The target is a Rieske (2Fe-2S) domain-containing protein.

Target sequence: MTSQHQPDDMTKQVQVAPAGELPPGQRKLVFVDGRSIVLFNIDGALHAIDNSCPHNGASLANGRLEGSILQCPAHGLRFDLAKSCEPGSASLCLRRFQLREEEGSLMLLVESSTAP

Starting minibinder sequence: GLRKKFLNLVEEAIEKVKDEDYKKYLKKTKKDIKNISEEDIEIYYKNFIQIFAGQFTKFSEEDRKLLEKDPEKFFKKIVKKYLN

In silico complex, binder last:
């Protein structure tokens, strides 16, 4: 029926949730290859970021979210999840991951850096 | 207060959780709690119990609504049994 393309050997897809189980305003923490990744649904837009704050490694998962602005609990740094991090920006950048919807599931794309 | 309750909950979770990755998340959360303002502490607590409950079970739409309206009742209904 439909074609499925496979990721490259250096990239893998991990099912992280059924699509309907992350409604707007909800968040979910997942672990892939020892990395904590937090998912947010903001007004229907899905975001996946490294849970570790780029400033000091604090957990972002519990952070206050005002619109698309996520606040790190440790030092109050604010990150706009709706905006790309531009080269040359004065702000620290969140590490982001791609999400792909496939047949009612949310798939997280992650790179395999080394063999287990 | 709520900050102490939040901290005690996280400490208890650290003792009971076996997953090494999740334990790292809990330890980071424990360190972060001291820096959360009194104004924000309830919001962070609600977010934490949502995430924590989600590690053990799916909860219904009614449970999601309960979390928003009465986090203490949600904790007692959904979360407490996984700590004891």
């Amino acid at each position: 029926m439909t074609s499925q393309h496979q990721p490259d050997d250096m990239t893998k897809q991990v099912q992280v949730a059924p699509a309907g189980e992350l409604p707007p305003g909800q968040r979910k923490l997942v672990f892939v290859d020892g990395r904590s990744i937090v998912l947010f649904n903001i007004d229907g837009a899905l975001h996946a970021i490294d849970n570790s704050c780029p400033h000091n490694g604090a957990s972002l998962a519990n952070g206050r979210l005002e619109g698309s602005i996520l606040q790190c609990p440790a030092h109050g740094l604010r990150f706009d999840l709706a905006k790309s991090c531009e080269p040359g920006s004065a702000s620290l950048c969140l590490r982001r991951f791609q999400l792909r919807e496939e047949e009612g599931s949310l798939m997280l794309l992650v790179e395999s850096s080394t063999a287990p | 207060g709520l900050r102490k309750k939040f901290l005690n909950l996280v400490e208890e979770a650290i003792e009971k959780v076996k997953d090494e990755d999740y334990k790292k998340y809990l330890k980071k959360t424990k360190k972060d709690i001291k820096n959360i303002s009194e104004e924000d502490i309830e919001i962070y607590y609600k977010n934490f119990i949502q995430i924590f409950a989600g590690q053990f079970t799916k909860f219904s739409e009614e449970d999601r609504k309960l979390l928003e309206k009465d986090p203490e009742k949600f904790f007692k209904k959904i979360v407490k049994k996984y700590l004891n």

All structures and binding outcomes described here are computed, and none comes from measurement.

The first design introduces D32H into helix 2 of the starting binder, which serves as the template (the best design so far). As long as D32H is included, the binder is predicted to fall far short of the template. D32 rests against target A58 and hydrogen-bonds to the backbone of target S59, an arrangement that a bulkier imidazole may be unable to reproduce. The variant cannot be placed reliably, so its contacts are unknown.

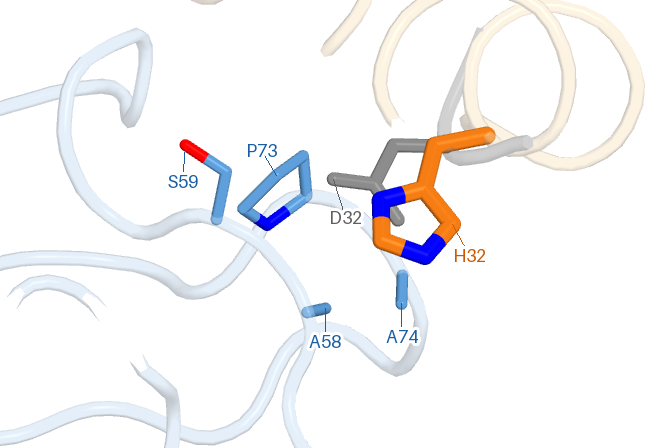
Binder D32H near target A58, S59, P73 and A74, with the old side chain in gray, the new one in orange and target residues in blue. Only one of the repeated predictions is pictured each time, with dashes for its possible hydrogen bonds; a bond that most other predictions lack is treated as absent in the text.

The next design carries Y44Q in helix 3. Modeling suggests that the binder retains its affinity upon this substitution. Y44 lies against target N62, G63 and P73 and hydrogen-bonds to the backbone of target Q71, whereas Q44 keeps only N62 and P73. Binder K28 and I36 also lose contacts, but a new backbone hydrogen bond linking binder E39 and target R64 may compensate. The template keeps Y44.

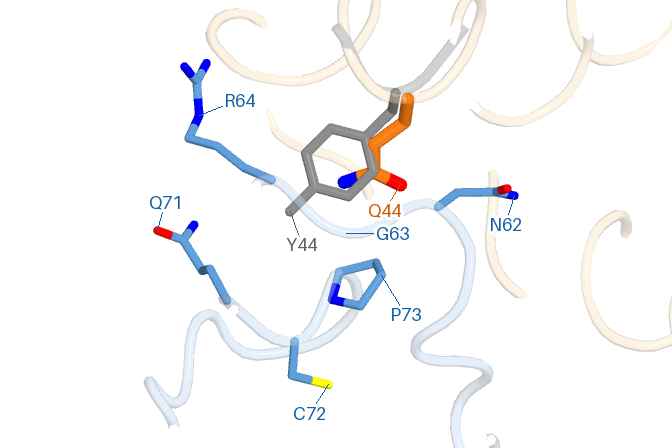
Binder Y44Q with target N62, G63, Q71 and P73.

Next to the template, the Y22K variant is predicted to bind better. Both side chains at this helix 2 position contact target F31, lysine presumably through its methylene groups. Elsewhere, binder I51 gains a contact with target K28, while binder K58 loses its salt bridge to target E21. A flexible chain may fit against F31 more easily than a rigid ring, although the contacts do not settle the cause. Y22K is carried forward.

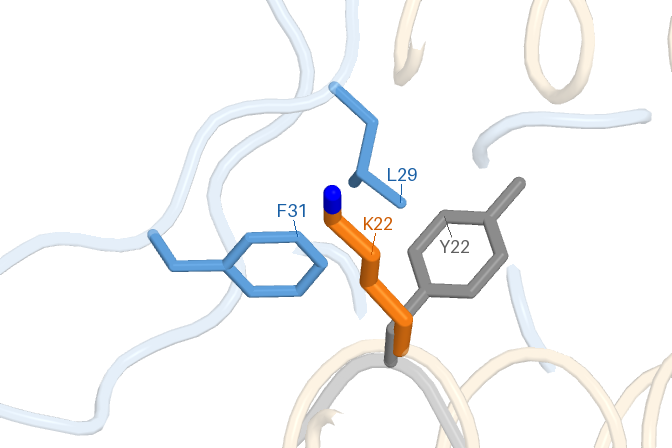
Binder Y22K beside target L29 and F31.

With N47E in helix 3, the binder is expected to underperform the new template. N47 sits against target R27 and N62 and hydrogen-bonds to the target backbone at N62 and G63. E47 keeps the packing but exchanges those bonds for a salt bridge with R27. An amide can both donate and accept hydrogen bonds, which probably suits this stretch of backbone better than a carboxylate that can only accept them.

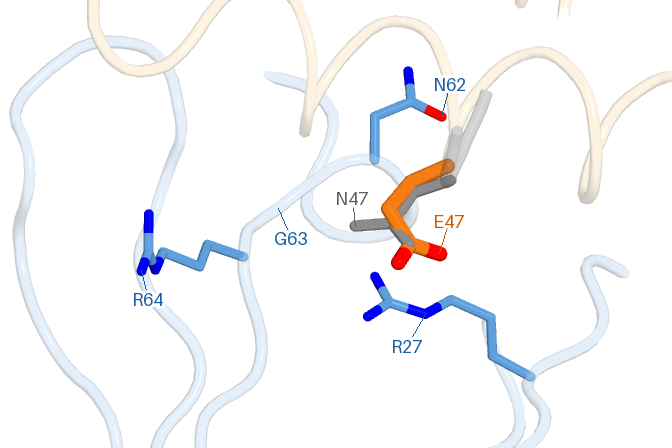
Binder N47E with target R27, N62, G63 and R64.

Modeling suggests that, upon Y44H, the binder loses affinity. H44 still touches target N62, G63 and P73, but lacks the template's contact with target R64 and its hydrogen bond to the target Q71 backbone. Binder D40 also loses a hydrogen bond to Q71. Because glutamine gives up the same backbone bond at little predicted cost, that loss alone is unlikely to explain the result.

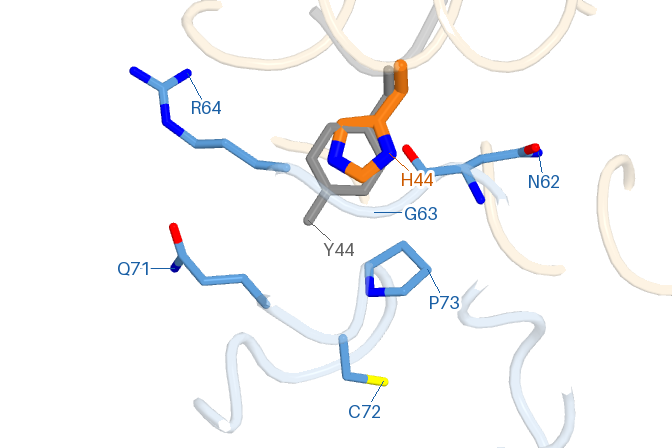
Binder Y44H among target N62, G63, R64, Q71 and P73.

Compared with the template, the I51L variant binds far worse in the prediction. I51, in helix 3, lies along the target strand formed by R27, K28 and L29. L51 instead meets target S52 and S59, and binder Y44 loses its contact with target R64. Since the two isomers are similarly hydrophobic, the β-branched shape of isoleucine may be what seats the helix on this strand.

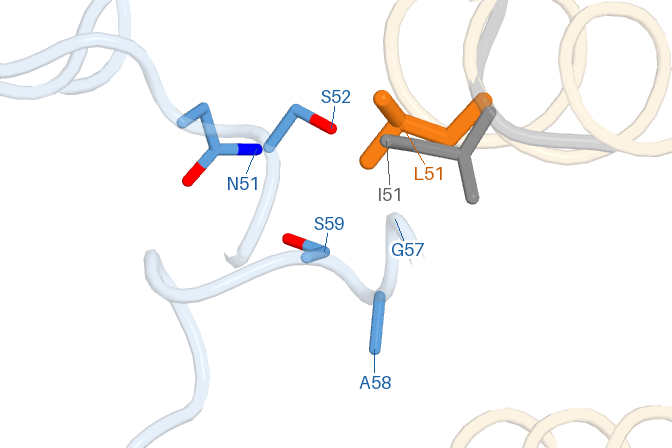
Binder I51L in an overlay with target N51, S52, G57, A58 and S59.

A design that includes Y44T is predicted to trail the template by a wide margin. The binder docks differently, with T44 against target L92 and away from the tyrosine's site at target N62, G63, R64, Q71 and P73. Threonine is the shortest residue tried here and may lack the reach to span these residues.

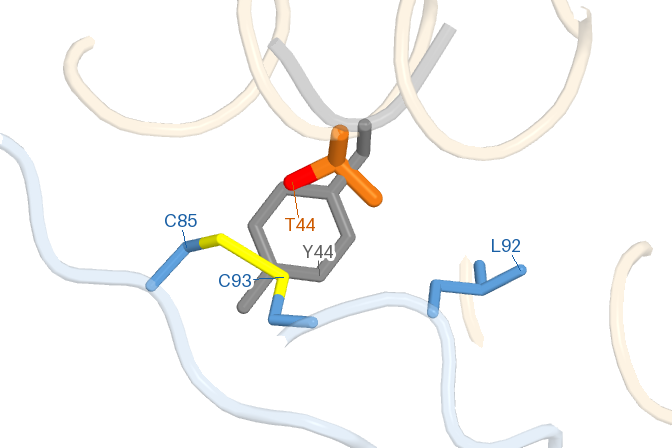
Binder Y44T in an overlay with target C85, L92 and C93.

Upon D40N in helix 3, the modeled affinity stays about the same. D40 forms a salt bridge with target R64 and a hydrogen bond with target Q71, while N40 makes a hydrogen bond to R64. A neutral polar partner thus appears sufficient for this arginine. The template retains D40.

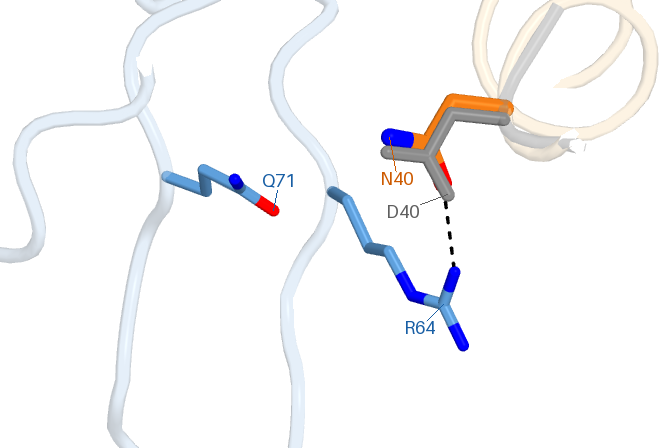
Binder D40N beside target R64 and Q71.

Relative to the template, the D21K variant is predicted to bind far worse. D21, in helix 2, contacts target F31, and the variant has no dependable binding geometry from which to read the contacts of K21. Reversing the charge may disturb the local electrostatics, but the F31 contact alone does not account for so large an effect.

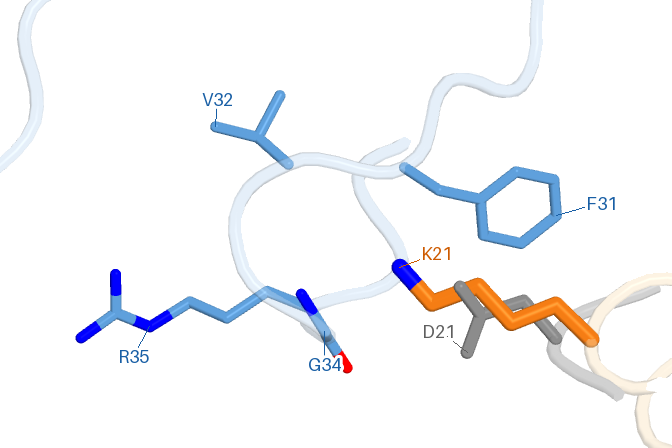
Binder D21K near target F31, V32, G34 and R35.

When I51F is included, the binder is expected to perform far below the template. Isoleucine fits against target R27, K28 and L29, whereas the placement of the phenylalanine variant is uncertain. Together with I51L, this suggests that the strand requires a particular side-chain shape and that hydrophobicity is not enough.

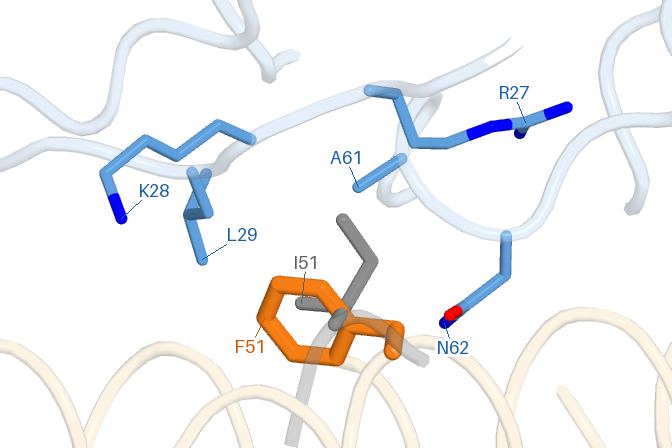
Binder I51F with target R27, K28, L29, A61 and N62.

Modeling indicates that, upon K28H in its helix 2, the binder keeps its affinity. The lysine hydrogen-bonds to target S52 and the backbone of target G57, and lies against G57 and S59. H28 only grazes the latter two residues. The lysine's bonds therefore seem to add little net benefit, perhaps because they are offset by the cost of removing water from a charged group. The substitution is not adopted.

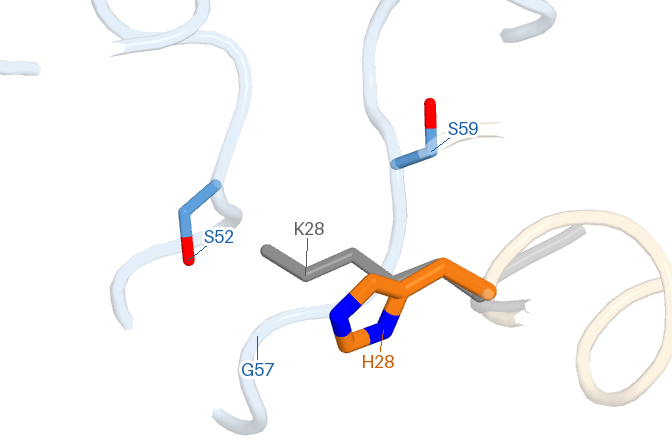
Binder K28H beside target S52, G57 and S59.

Next to the template, the F48H design shows far weaker predicted binding. F48, in helix 3, contacts target N62, but the variant yields no trustworthy complex for comparison. A smaller, more polar ring could weaken packing either at the interface or within the binder.

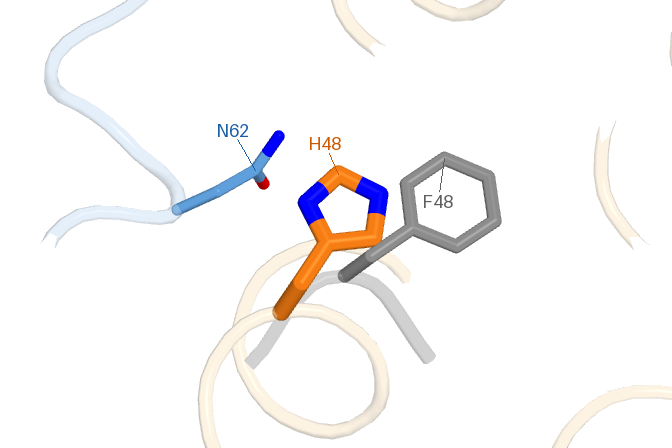
Binder F48H next to target N62.

As long as it carries F48Y, the binder is predicted to lag far behind the template. Its position on the target is again unresolved, so the fate of the contact with target N62 is unknown. Tyrosine adds only a hydroxyl, and the two substitutions together suggest that this site tolerates polar groups poorly.

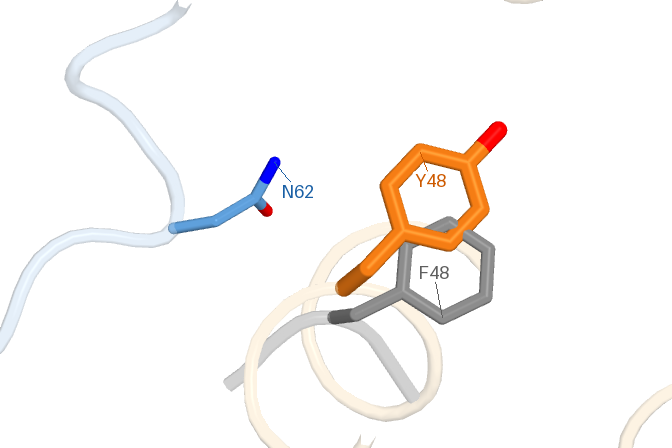
Binder F48Y next to target N62.

Modeling suggests that, upon K22M, the binder gains affinity. M22 contacts target F31, as K22 does. No contacts are gained elsewhere, and binder Y44 parts from target R64 while the binder's own R64, in helix 4, parts from target P23. The benefit may lie in the quality of the F31 contact, since methionine is flexible like lysine but offers the ring an uncharged, hydrophobic surface. K22M enters the template.

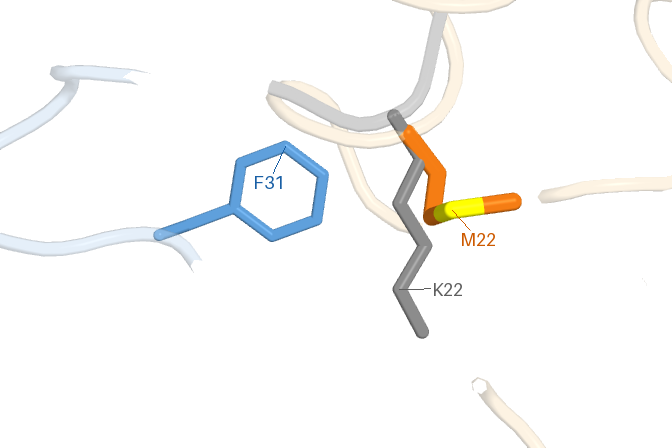
Binder K22M beside target F31.

Against this updated template, the Q50M variant is predicted to bind worse. Q50, in helix 3, hydrogen-bonds to target Q26. M50 simply rests on that residue, which binder F59 now touches as well. The added nonpolar contact apparently does not make up for depriving Q26 of a polar partner.

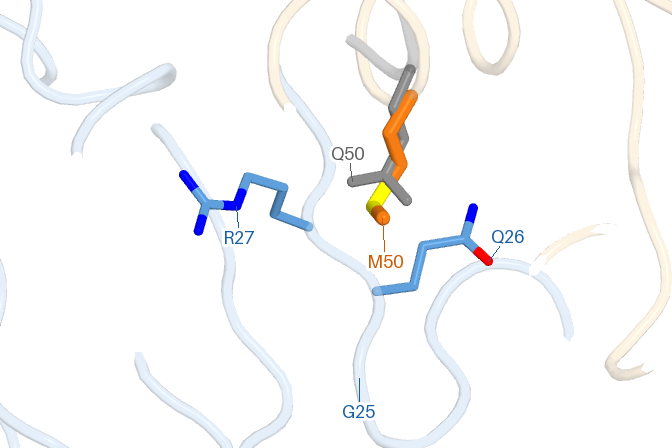
Binder Q50M with target G25, Q26 and R27.

With Y25F in helix 2, the binder is expected to track the template closely. Y25 contacts target L29, F31 and N62 and hydrogen-bonds to N62. F25 keeps L29 and F31, loses N62 and picks up target A61. The ring's packing on the hydrophobic patch thus seems more important than the hydroxyl. The template keeps Y25.

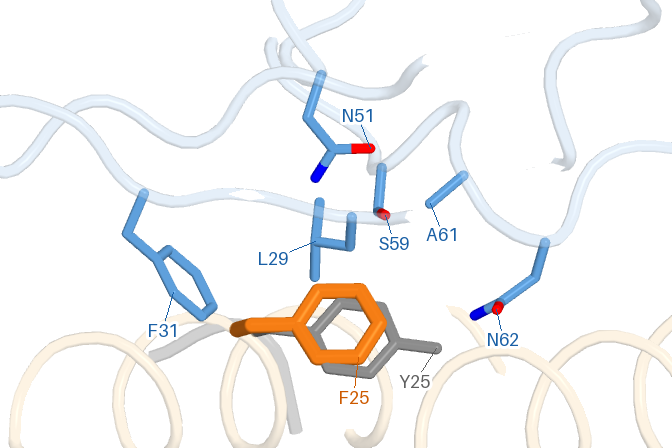
Binder Y25F among target L29, F31, A61 and N62.

The best design overall is the K22M variant. It differs from the starting binder only by Y22M, reached by way of lysine, and is predicted to bind far better than that binder, with a confidently modeled interface.

Final sequence: GLRKKFLNLVEEAIEKVKDEDMKKYLKKTKKDIKNISEEDIEIYYKNFIQIFAGQFTKFSEEDRKLLEKDPEKFFKKIVKKYLN

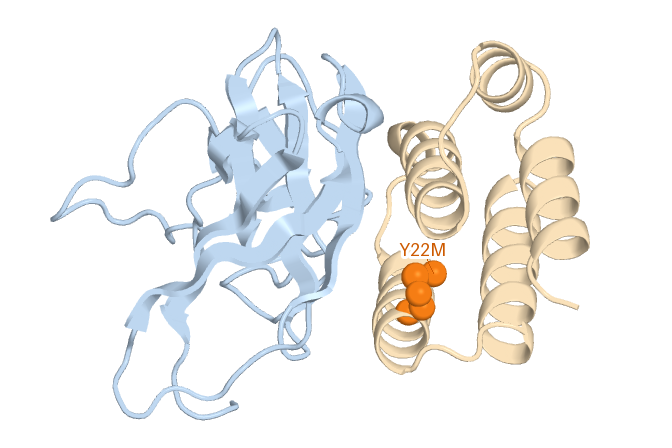
The whole final complex, with the target in pale blue, the binder in pale orange and the side chain changed by Y22M as orange spheres.

The predictions favor a binder that covers target L29 and F31 with nonpolar groups and meets the target loop around N62 with well-placed hydrogen bonds. On binder helix 2, this means a flexible hydrophobic residue at position 22, where methionine is the best of those tried, an aromatic ring at 25, and retention of D21 and D32. On binder helix 3, they favor isoleucine at 51 against the target strand, phenylalanine at 48, and amides at 47 and 50 to pair with the target's N62–G63 backbone and Q26, respectively. Position 44 accepts tyrosine or glutamine, while histidine and especially threonine are disfavored.

The charges on binder K28 and D40 each appear dispensable. The changes to avoid, according to the models, are lysine at 21, histidine at 32, a polar ring at 48, a differently shaped hydrophobe at 51, and trading the hydrogen bonds of 47 or 50 for a salt bridge or nonpolar packing.